The target was a nuclear transport factor 2 family protein: MYKASIRAMMRHSIRKLNPGDYRLMLKMAHPDFELAFPGQNSWATMFRPQNAGRHPYATHRGISEASAFADRFVEEGIQFQIEDILVNGPPWNTRIAVRVHDFIAEPEGGGDGYNNRVMLFLEVRWGRLVRWEDYEDTERVAAWDAVRAASTGA

The starting design was a 66-residue minibinder: RELTAEEEFELSILLEILASLEEAGASPGGRQDLVAIVADEFGLPVDEVEARLAAVERRMRRRRRR

Co-folded model of the target and the binder:
Amino acid sequence: MYKASIRAMMRHSIRKLNPGDYRLMLKMAHPDFELAFPGQNSWATMFRPQNAGRHPYATHRGISEASAFADRFVEEGIQFQIEDILVNGPPWNTRIAVRVHDFIAEPEGGGDGYNNRVMLFLEVRWGRLVRWEDYEDTERVAAWDAVRAASTGA
Amino acid sequence: RELTAEEEFELSILLEILASLEEAGASPGGRQDLVAIVADEFGLPVDEVEARLAAVERRMRRRRRR
Repeated sequence: MYKASIRAMMRHSIRKLNPGDYRLMLKMAHPDFELAFPGQNSWATMFRPQNAGRHPYATHRGISEASAFADRFVEEGIQFQIEDILVNGPPWNTRIAVRVHDFIAEPEGGGDGYNNRVMLFLEVRWGRLVRWEDYEDTERVAAWDAVRAASTGA
Repeated sequence: RELTAEEEFELSILLEILASLEEAGASPGGRQDLVAIVADEFGLPVDEVEARLAAVERRMRRRRRR
């Protein structure tokens, strides 16, 4: 019952990101909500450089930074296609793994501009979203950064 | 105000989650906070959200007794 409800709400909340509706997700997020992205790319270093050594992820924190990531997701037209959702753990420590194909649809010429395989690792504590980690092909993210920089003359 | 079918779906799932948290021993202050957040998100009076949550809790208690 509990895990099935968490799965249903997570599937729904993630799907709502596609049309740009992230208000419920951030409303239910903990004030200290954390985001982590791998690699040396414009997403991973949006607010600060990556950590070195034992702690390889720079952690972005709080609703203000989370909102900026969500705004960028919407602005860039990224879409998530959910392939699977796994939910485990009790209400005080619920962990969610989401397998997605993310992409930017429909460049002129009929091909997708960006494609990636992503595992989202989410942590929920007492009904509040506390952490979101991306696990993805960072070479594809960096290549897309280069494409965008070339397109804008940067 | 009147909720859409999608909003009714969202609310029903959230209330099931909240009821499950109470069974697992969530603090009363945490319940108040979450109810307030849900009420704000859906544009509903806190009292209406509490009434709906109580109804979900009653249904869950009846299922356990059976």

The site combined a helical face of the target, running from Tyr2 through Met9 and His12 to Lys16, with a second helical stretch bearing Arg23, Leu24, Lys27 and Met28. Nearby lay the target's loop residues Pro91, Trp92 and Trp126, and Arg128 on a strand. The binder covered this surface with its first two helices. All structures and binding changes described here were predicted by a computational model, not observed in experiments. Each step made replacements in the working design, meaning the best design up to that point.

## Step 1: E10R and E16S

In the binder's first helix, Glu10 hydrogen-bonded to target His12 and lay against Leu24, while binder Glu16 hydrogen-bonded to target Ser5. The calculation strongly disfavored the two replacements and found no reliable bound arrangement. Arginine may have been repelled by target Lys16, though the two effects could not be separated.

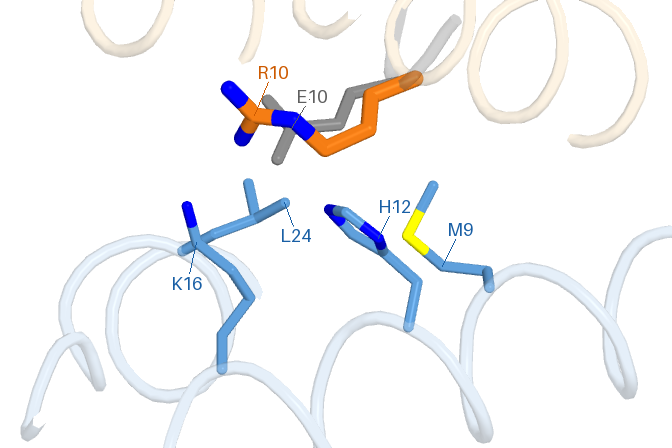
E10R laid onto the earlier pose near target His12, Lys16 and Leu24, with the old side chain gray, the new one orange and target residues blue. Throughout, dashed lines are the polar contacts of just the one model drawn; the description keeps to bonds found in a majority of the models.

## Step 2: L34F and D40N

In the binder's second helix, Leu34 rested against target Arg128, and Asp40 formed a salt bridge with target Lys27. This pair was disfavored. Phe34 added contact with target Gly127, but Asn40 only grazed Lys27. Losing the charge pair may have outweighed anything the larger ring offered.

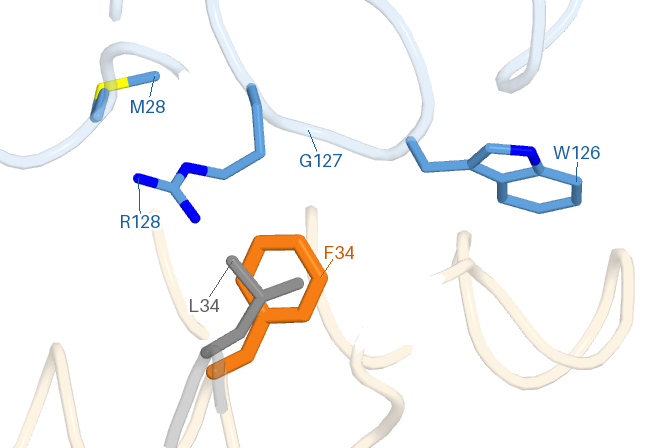
L34F beside target Gly127 and Arg128.

## Step 3: L14M

Leu14, in the binder's first helix, sat against target Met9. The calculation disfavored methionine here, even though it kept that contact and also reached target Leu24 and Met28. The contacts did not explain the result; one possibility was the cost of ordering a more flexible side chain.

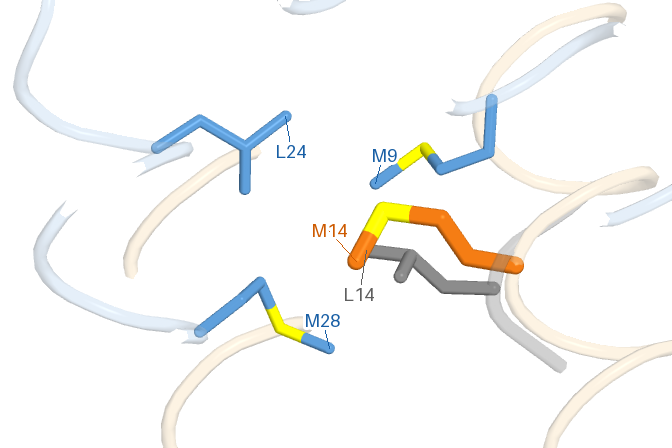
L14M among target Met9, Leu24 and Met28.

## Step 4: E41D

This replacement shortened binder Glu41, which lay across target Leu24 and Lys27 from the second helix. It was strongly disfavored, and the binder could not be placed with confidence. Since the charge was unchanged, the position probably needed a side chain with more reach and packing surface.

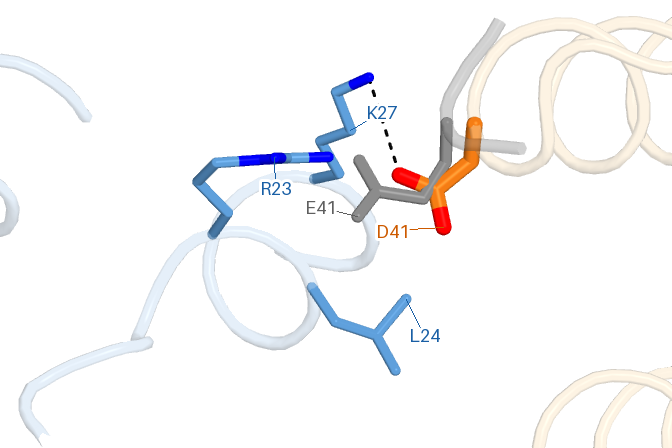
E41D near target Arg23, Leu24 and Lys27.

## Step 5: F9L and A24P

Binder Phe9 touched target His12, and Ala24, at the end of the binder's first helix, nestled against target Pro91 and Trp126. The calculation strongly disfavored the combination. Neither new residue held a lasting contact, although the second helix gained interactions with target Met28 and Lys27. Removing the aromatic ring, straining the helix with proline, or both could have been responsible.

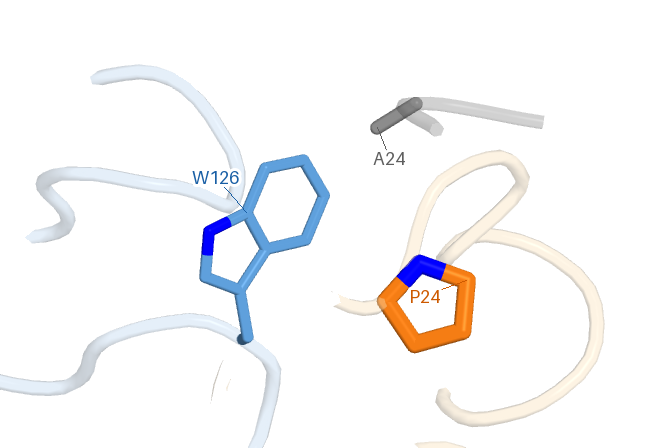
A24P near target Trp126, with the old binder laid onto the new pose.

## Step 6: L14A and A24F

Binder Leu14, against target Met9, was made smaller, and binder Ala24, against target Pro91 and Trp126, was made larger. Together they were heavily disfavored. Ala14 scarcely reached Met9, while Phe24 met target Tyr2 and Pro91 but left Trp126. The first helix also lost some contact with target Ser5 and His12, suggesting that it was less well seated.

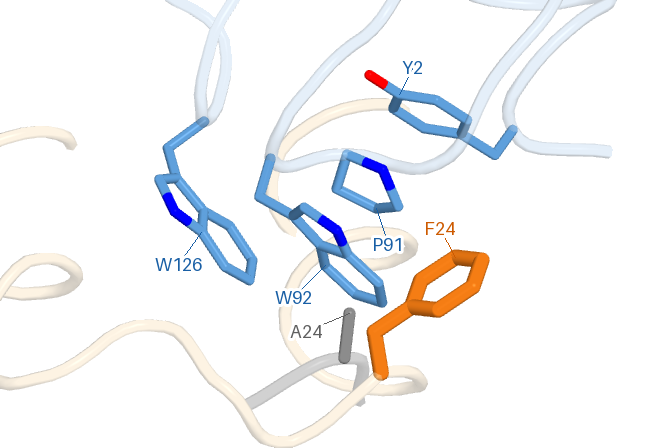
A24F among target Tyr2, Pro91, Trp92 and Trp126.

## Step 7: A24W

Binder Ala24, beside target Pro91 and Trp126, was now replaced alone. Tryptophan was disfavored by the calculation. Its ring spread over target Pro90, Pro91 and Trp92, but the Trp126 contact disappeared, as it had with proline and phenylalanine. A small, helix-compatible residue seemed to fit best between these loops.

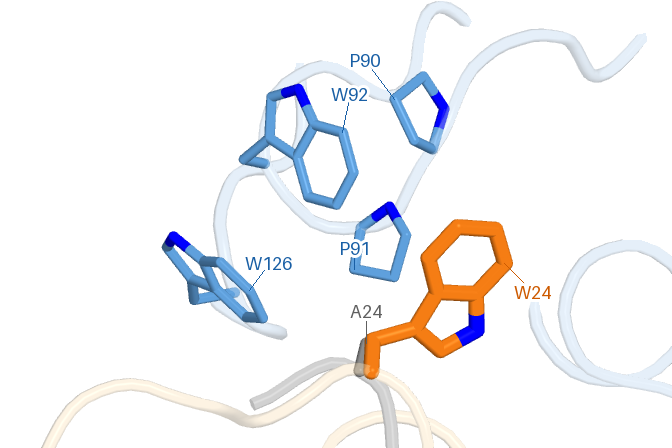
A24W with target Pro90, Pro91, Trp92 and Trp126.

## Step 8: E10D and I37L

These conservative replacements altered binder Glu10, which engaged target His12 and Leu24, and second-helix Ile37, which leaned on target Lys27. The variant was strongly disfavored, with no dependable model of the complex. Aspartate may have been too short for the His12 hydrogen bond, but the altered branching at position 37 could also have mattered.

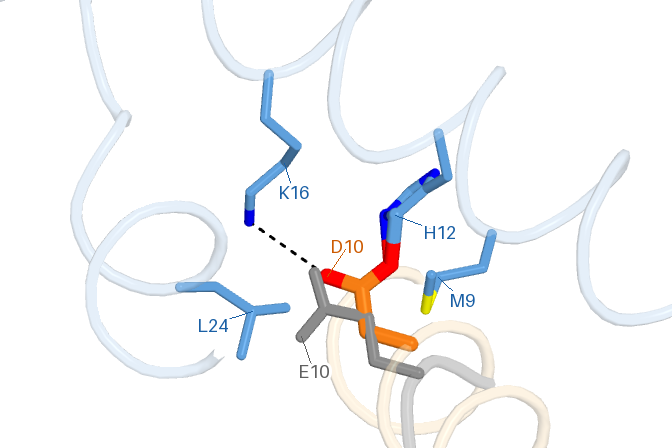
E10D near target Met9, His12, Lys16 and Leu24.

## Step 9: I17M and I37E

Ile17, in the binder's first helix, fitted among target Ser5, Ile6 and Met9, while binder Ile37 touched target Lys27. The calculation heavily disfavored this pair and left the binding mode uncertain. Glutamate could in principle have paired with the lysine, but either site may have depended on isoleucine's compact, nonpolar shape.

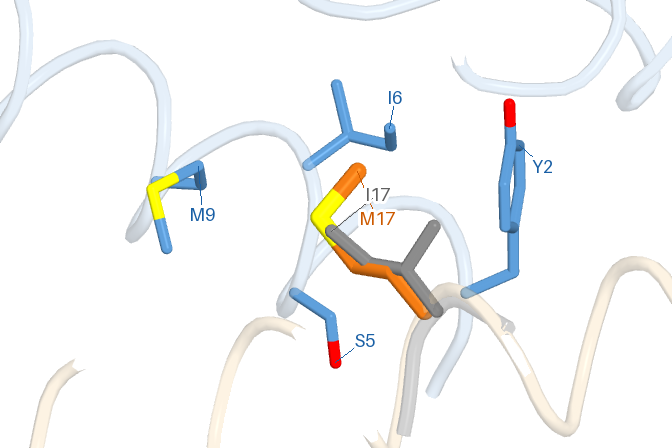
I17M laid onto the earlier pose, near target Ser5, Ile6 and Met9.

## Step 10: E10Y

Tyrosine took the place of binder Glu10, the hydrogen-bond partner of target His12 and a neighbor of Leu24. This single replacement was strongly disfavored, and no trustworthy pose emerged. A bulky, neutral ring was probably a poor substitute for a carboxylate beside target His12 and Lys16.

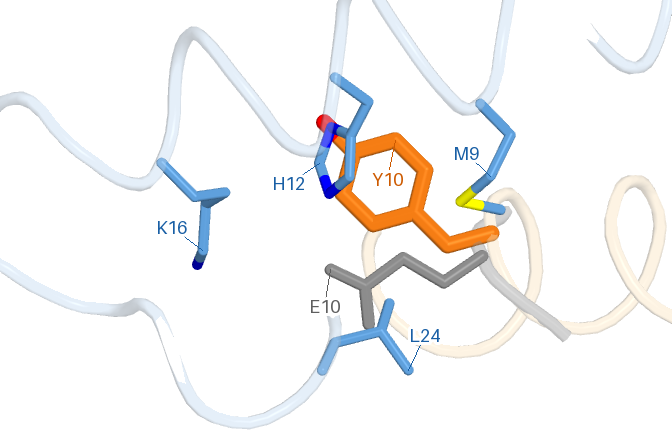
E10Y laid onto the earlier pose, near target His12, Lys16 and Leu24.

## Step 11: L21N

Leu21, late in the binder's first helix, made nonpolar contact with target Pro91 and Trp126. The calculation favored asparagine, and L21N entered the working design. Asn21 gave up Pro91 but stayed against Trp126 and hydrogen-bonded to its backbone. Elsewhere, binder Ala24 gained contact with target Trp92, and binder Glu16 lost its bond to target Ser5. Loops often leave backbone groups free to pair, so the short amide probably helped by supplying a well-placed partner.

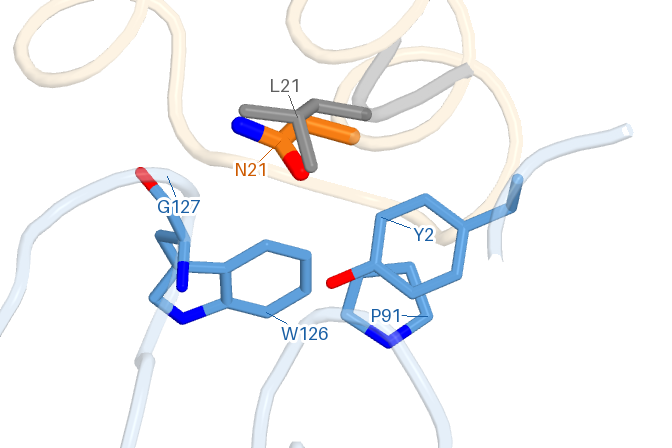
L21N beside target Pro91, Trp126 and Gly127.

## Step 12: E6K and R63Y

In the new working design, Glu6 of the first helix touched target His12, and Arg63 of the third brushed target Met1. These replacements were strongly disfavored. The binder took a different pose in which neither new residue kept a stable contact. Reversing the charge near target Lys16 was a plausible cause, though it was not tested alone.

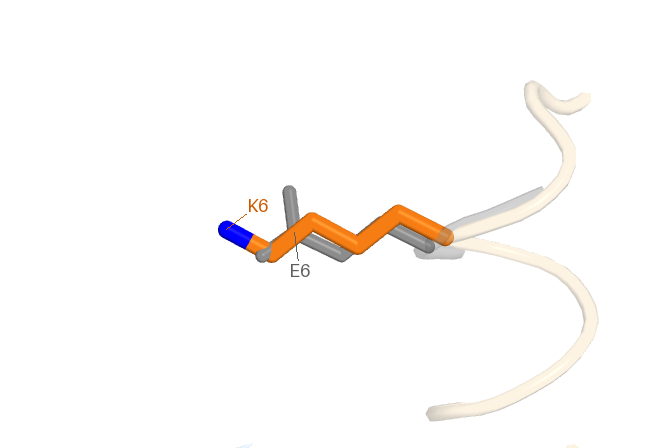
E6K with the old binder laid onto the new pose, and no target residue close enough to draw.

## Step 13: D33E

Asp33, in the binder's second helix, had no persistent contact with the target. The calculation was essentially indifferent to glutamate, which was not kept. The longer side chain did form a salt bridge with target Arg128, but competition from water may have left that pairing with little net value.

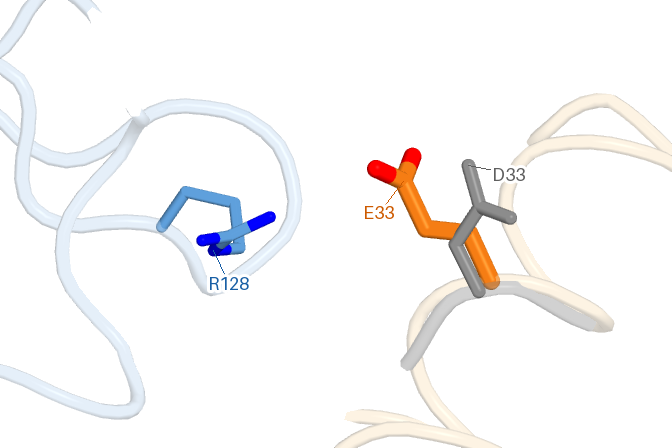
D33E beside target Arg128.

## Step 14: I17R and R63V

Binder Ile17 occupied the largely nonpolar patch around target Ser5, Ile6 and Met9, whereas binder Arg63 only skimmed target Met1. The pair was heavily disfavored, and the complex could not be modelled reliably. Forcing a long, charged side chain into that patch seemed the likelier cause, although R63V could not be excluded.

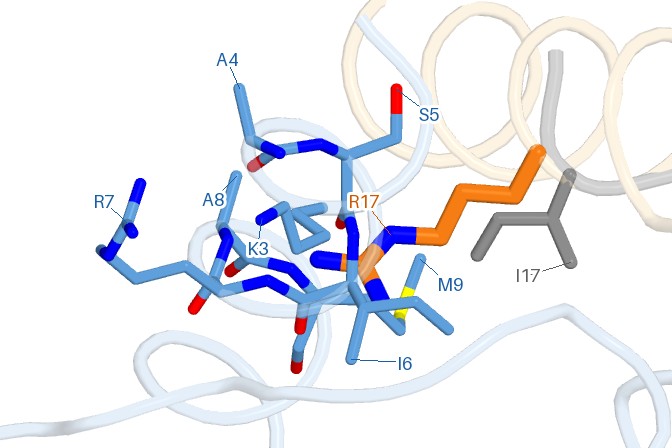
I17R laid onto the earlier pose, along target Lys3 to Met9.

## Step 15: S20L and E41Y

Ser20, in the binder's first helix, touched target Tyr2. Binder Glu41 lay over target Leu24 and Lys27 and, in this working design, formed a salt bridge with target Arg23. The combination was neither clearly favored nor disfavored, and was not carried forward. Leu20 added contact with target Met1. Tyr41 covered Arg23, Leu24 and Lys27, with a hydrogen bond to target Lys16 and a backbone hydrogen bond to Arg23. These gains may merely have offset the lost salt bridge, or the two replacements may have cancelled.

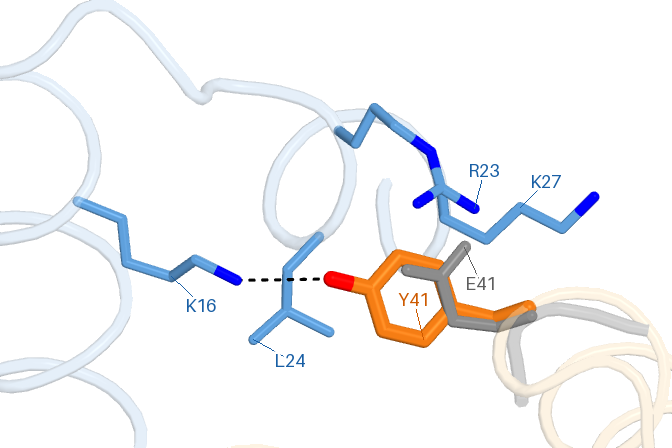
E41Y with target Lys16, Arg23, Leu24 and Lys27.

## Step 16: E10D

Binder Glu10, still bonded to target His12 and touching Leu24, was shortened with no accompanying replacement. The calculation strongly disfavored this and gave no credible placement of the binder. Negative charge alone was therefore insufficient. Taken with the arginine and tyrosine variants, this suggested a need for a carboxylate at glutamate's particular reach.

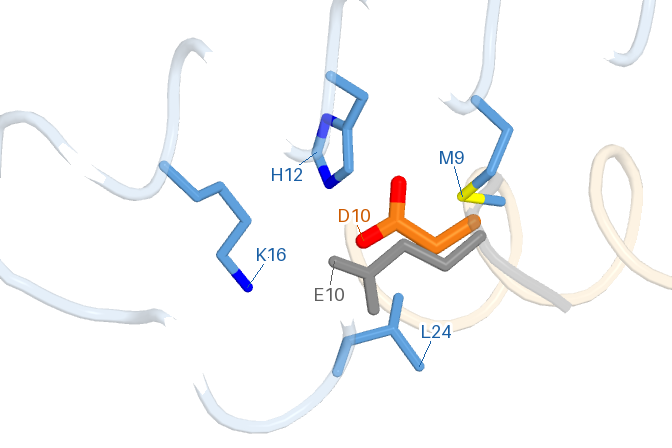
E10D laid onto the earlier pose, near target His12, Lys16 and Leu24.

## Step 17: N21H

Binder Asn21 lay against target Trp126 and hydrogen-bonded to its backbone. Histidine was strongly disfavored. Like the original leucine, it touched target Pro91 and Trp126 without making that bond, and binder Leu14 also lost a contact with target Met28. This supported the inference that asparagine's geometry mattered more than polarity in general.

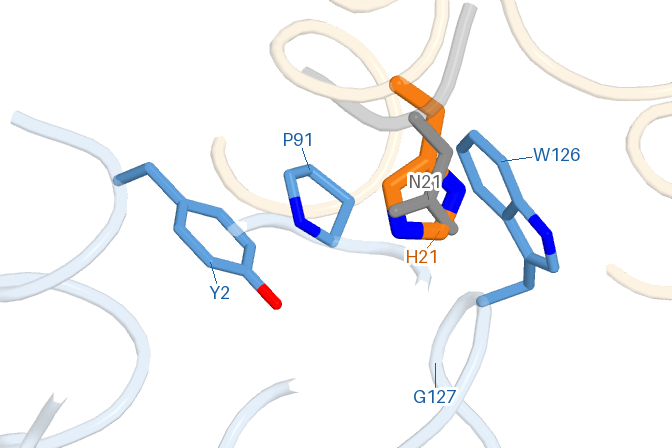
N21H beside target Pro91, Trp126 and Gly127.

## Step 18: F9W and E41Y

Binder Phe9 rested on target His12, while binder Glu41 paired with target Arg23 and touched Leu24 and Lys27. The calculation favored these replacements, and both joined L21N in the working design. Trp9 spanned target Ala8 and His12, although binder Ile13 lost its own contact with Ala8. Tyr41 gave up the salt bridge and lay along Arg23, Leu24 and Lys27. The broad rings probably covered more nonpolar surface. The neutral result for E41Y with S20L hinted at a contribution from Trp9, but neither replacement was tested alone.

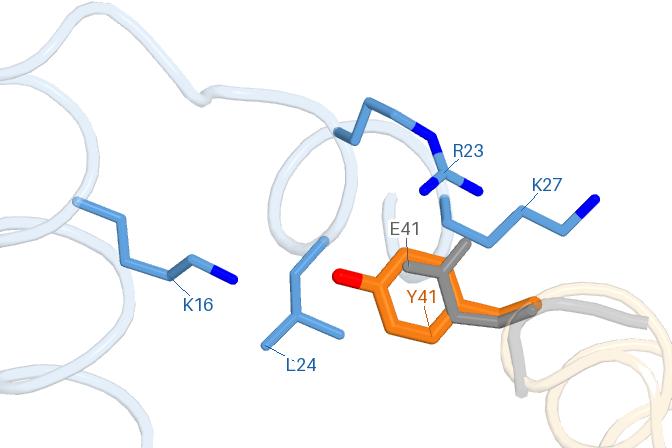
E41Y near target Lys16, Arg23, Leu24 and Lys27.

## Step 19: G30Q

Gly30, early in the binder's second helix, made no regular contact with the target. Glutamine left the calculated outcome about the same and was not retained. It reached target Trp126, and binder Ile37 gained contact with target Arg128, but these additions apparently contributed little.

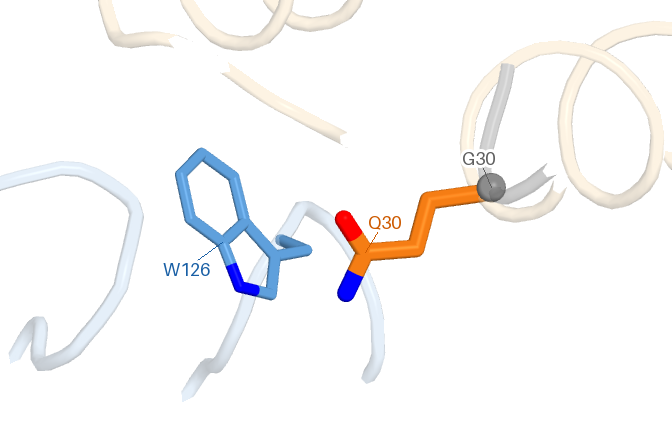
G30Q beside target Trp126.

## The final design

The best design carried F9W, L21N and E41Y: RELTAEEEWELSILLEILASNEEAGASPGGRQDLVAIVADYFGLPVDEVEARLAAVERRMRRRRRR

The calculation strongly favored it over the starting design and predicted its interface with confidence.

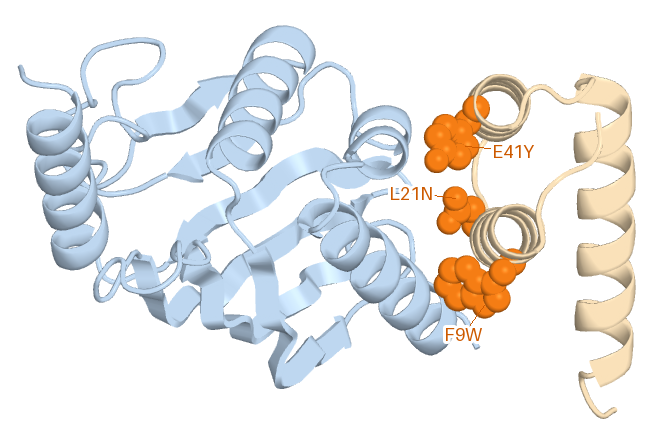
The final complex, with the target pale blue, the binder pale orange and the side chains changed by F9W, L21N and E41Y as orange spheres.

## What the target asked of a binder

The predictions favored a first helix with two precisely placed polar side chains: Glu10, engaging target His12 and Lys16, and Asn21, bonding to the backbone of target Trp126. Between them, they favored keeping the branched, nonpolar Leu14 and Ile17 against the target patch around Ile6, Met9 and Met28, though Ile17 was only replaced in pairs. At binder position 24, alanine suited the space by target Pro91 and Trp126.

Large aromatic residues were favored jointly at binder positions 9 and 41, with tryptophan over target Ala8 and His12 and tyrosine along target Arg23, Leu24 and Lys27. Paired replacements gave more tentative support for keeping binder Glu6 near target Lys16, and binder Ile37 and Asp40 against target Lys27.

The predictions argued against shortening position 10 or 41 to aspartate, or placing tyrosine at 10, methionine at 14, histidine at 21 or a large ring at 24. Variants with a positive charge at 6, 10 or 17 were also strongly disfavored, each alongside another replacement. Extra contacts from positions 30 and 33 brought no clear gain in predicted binding, which appeared to depend more on side-chain length, shape and charge at the central positions.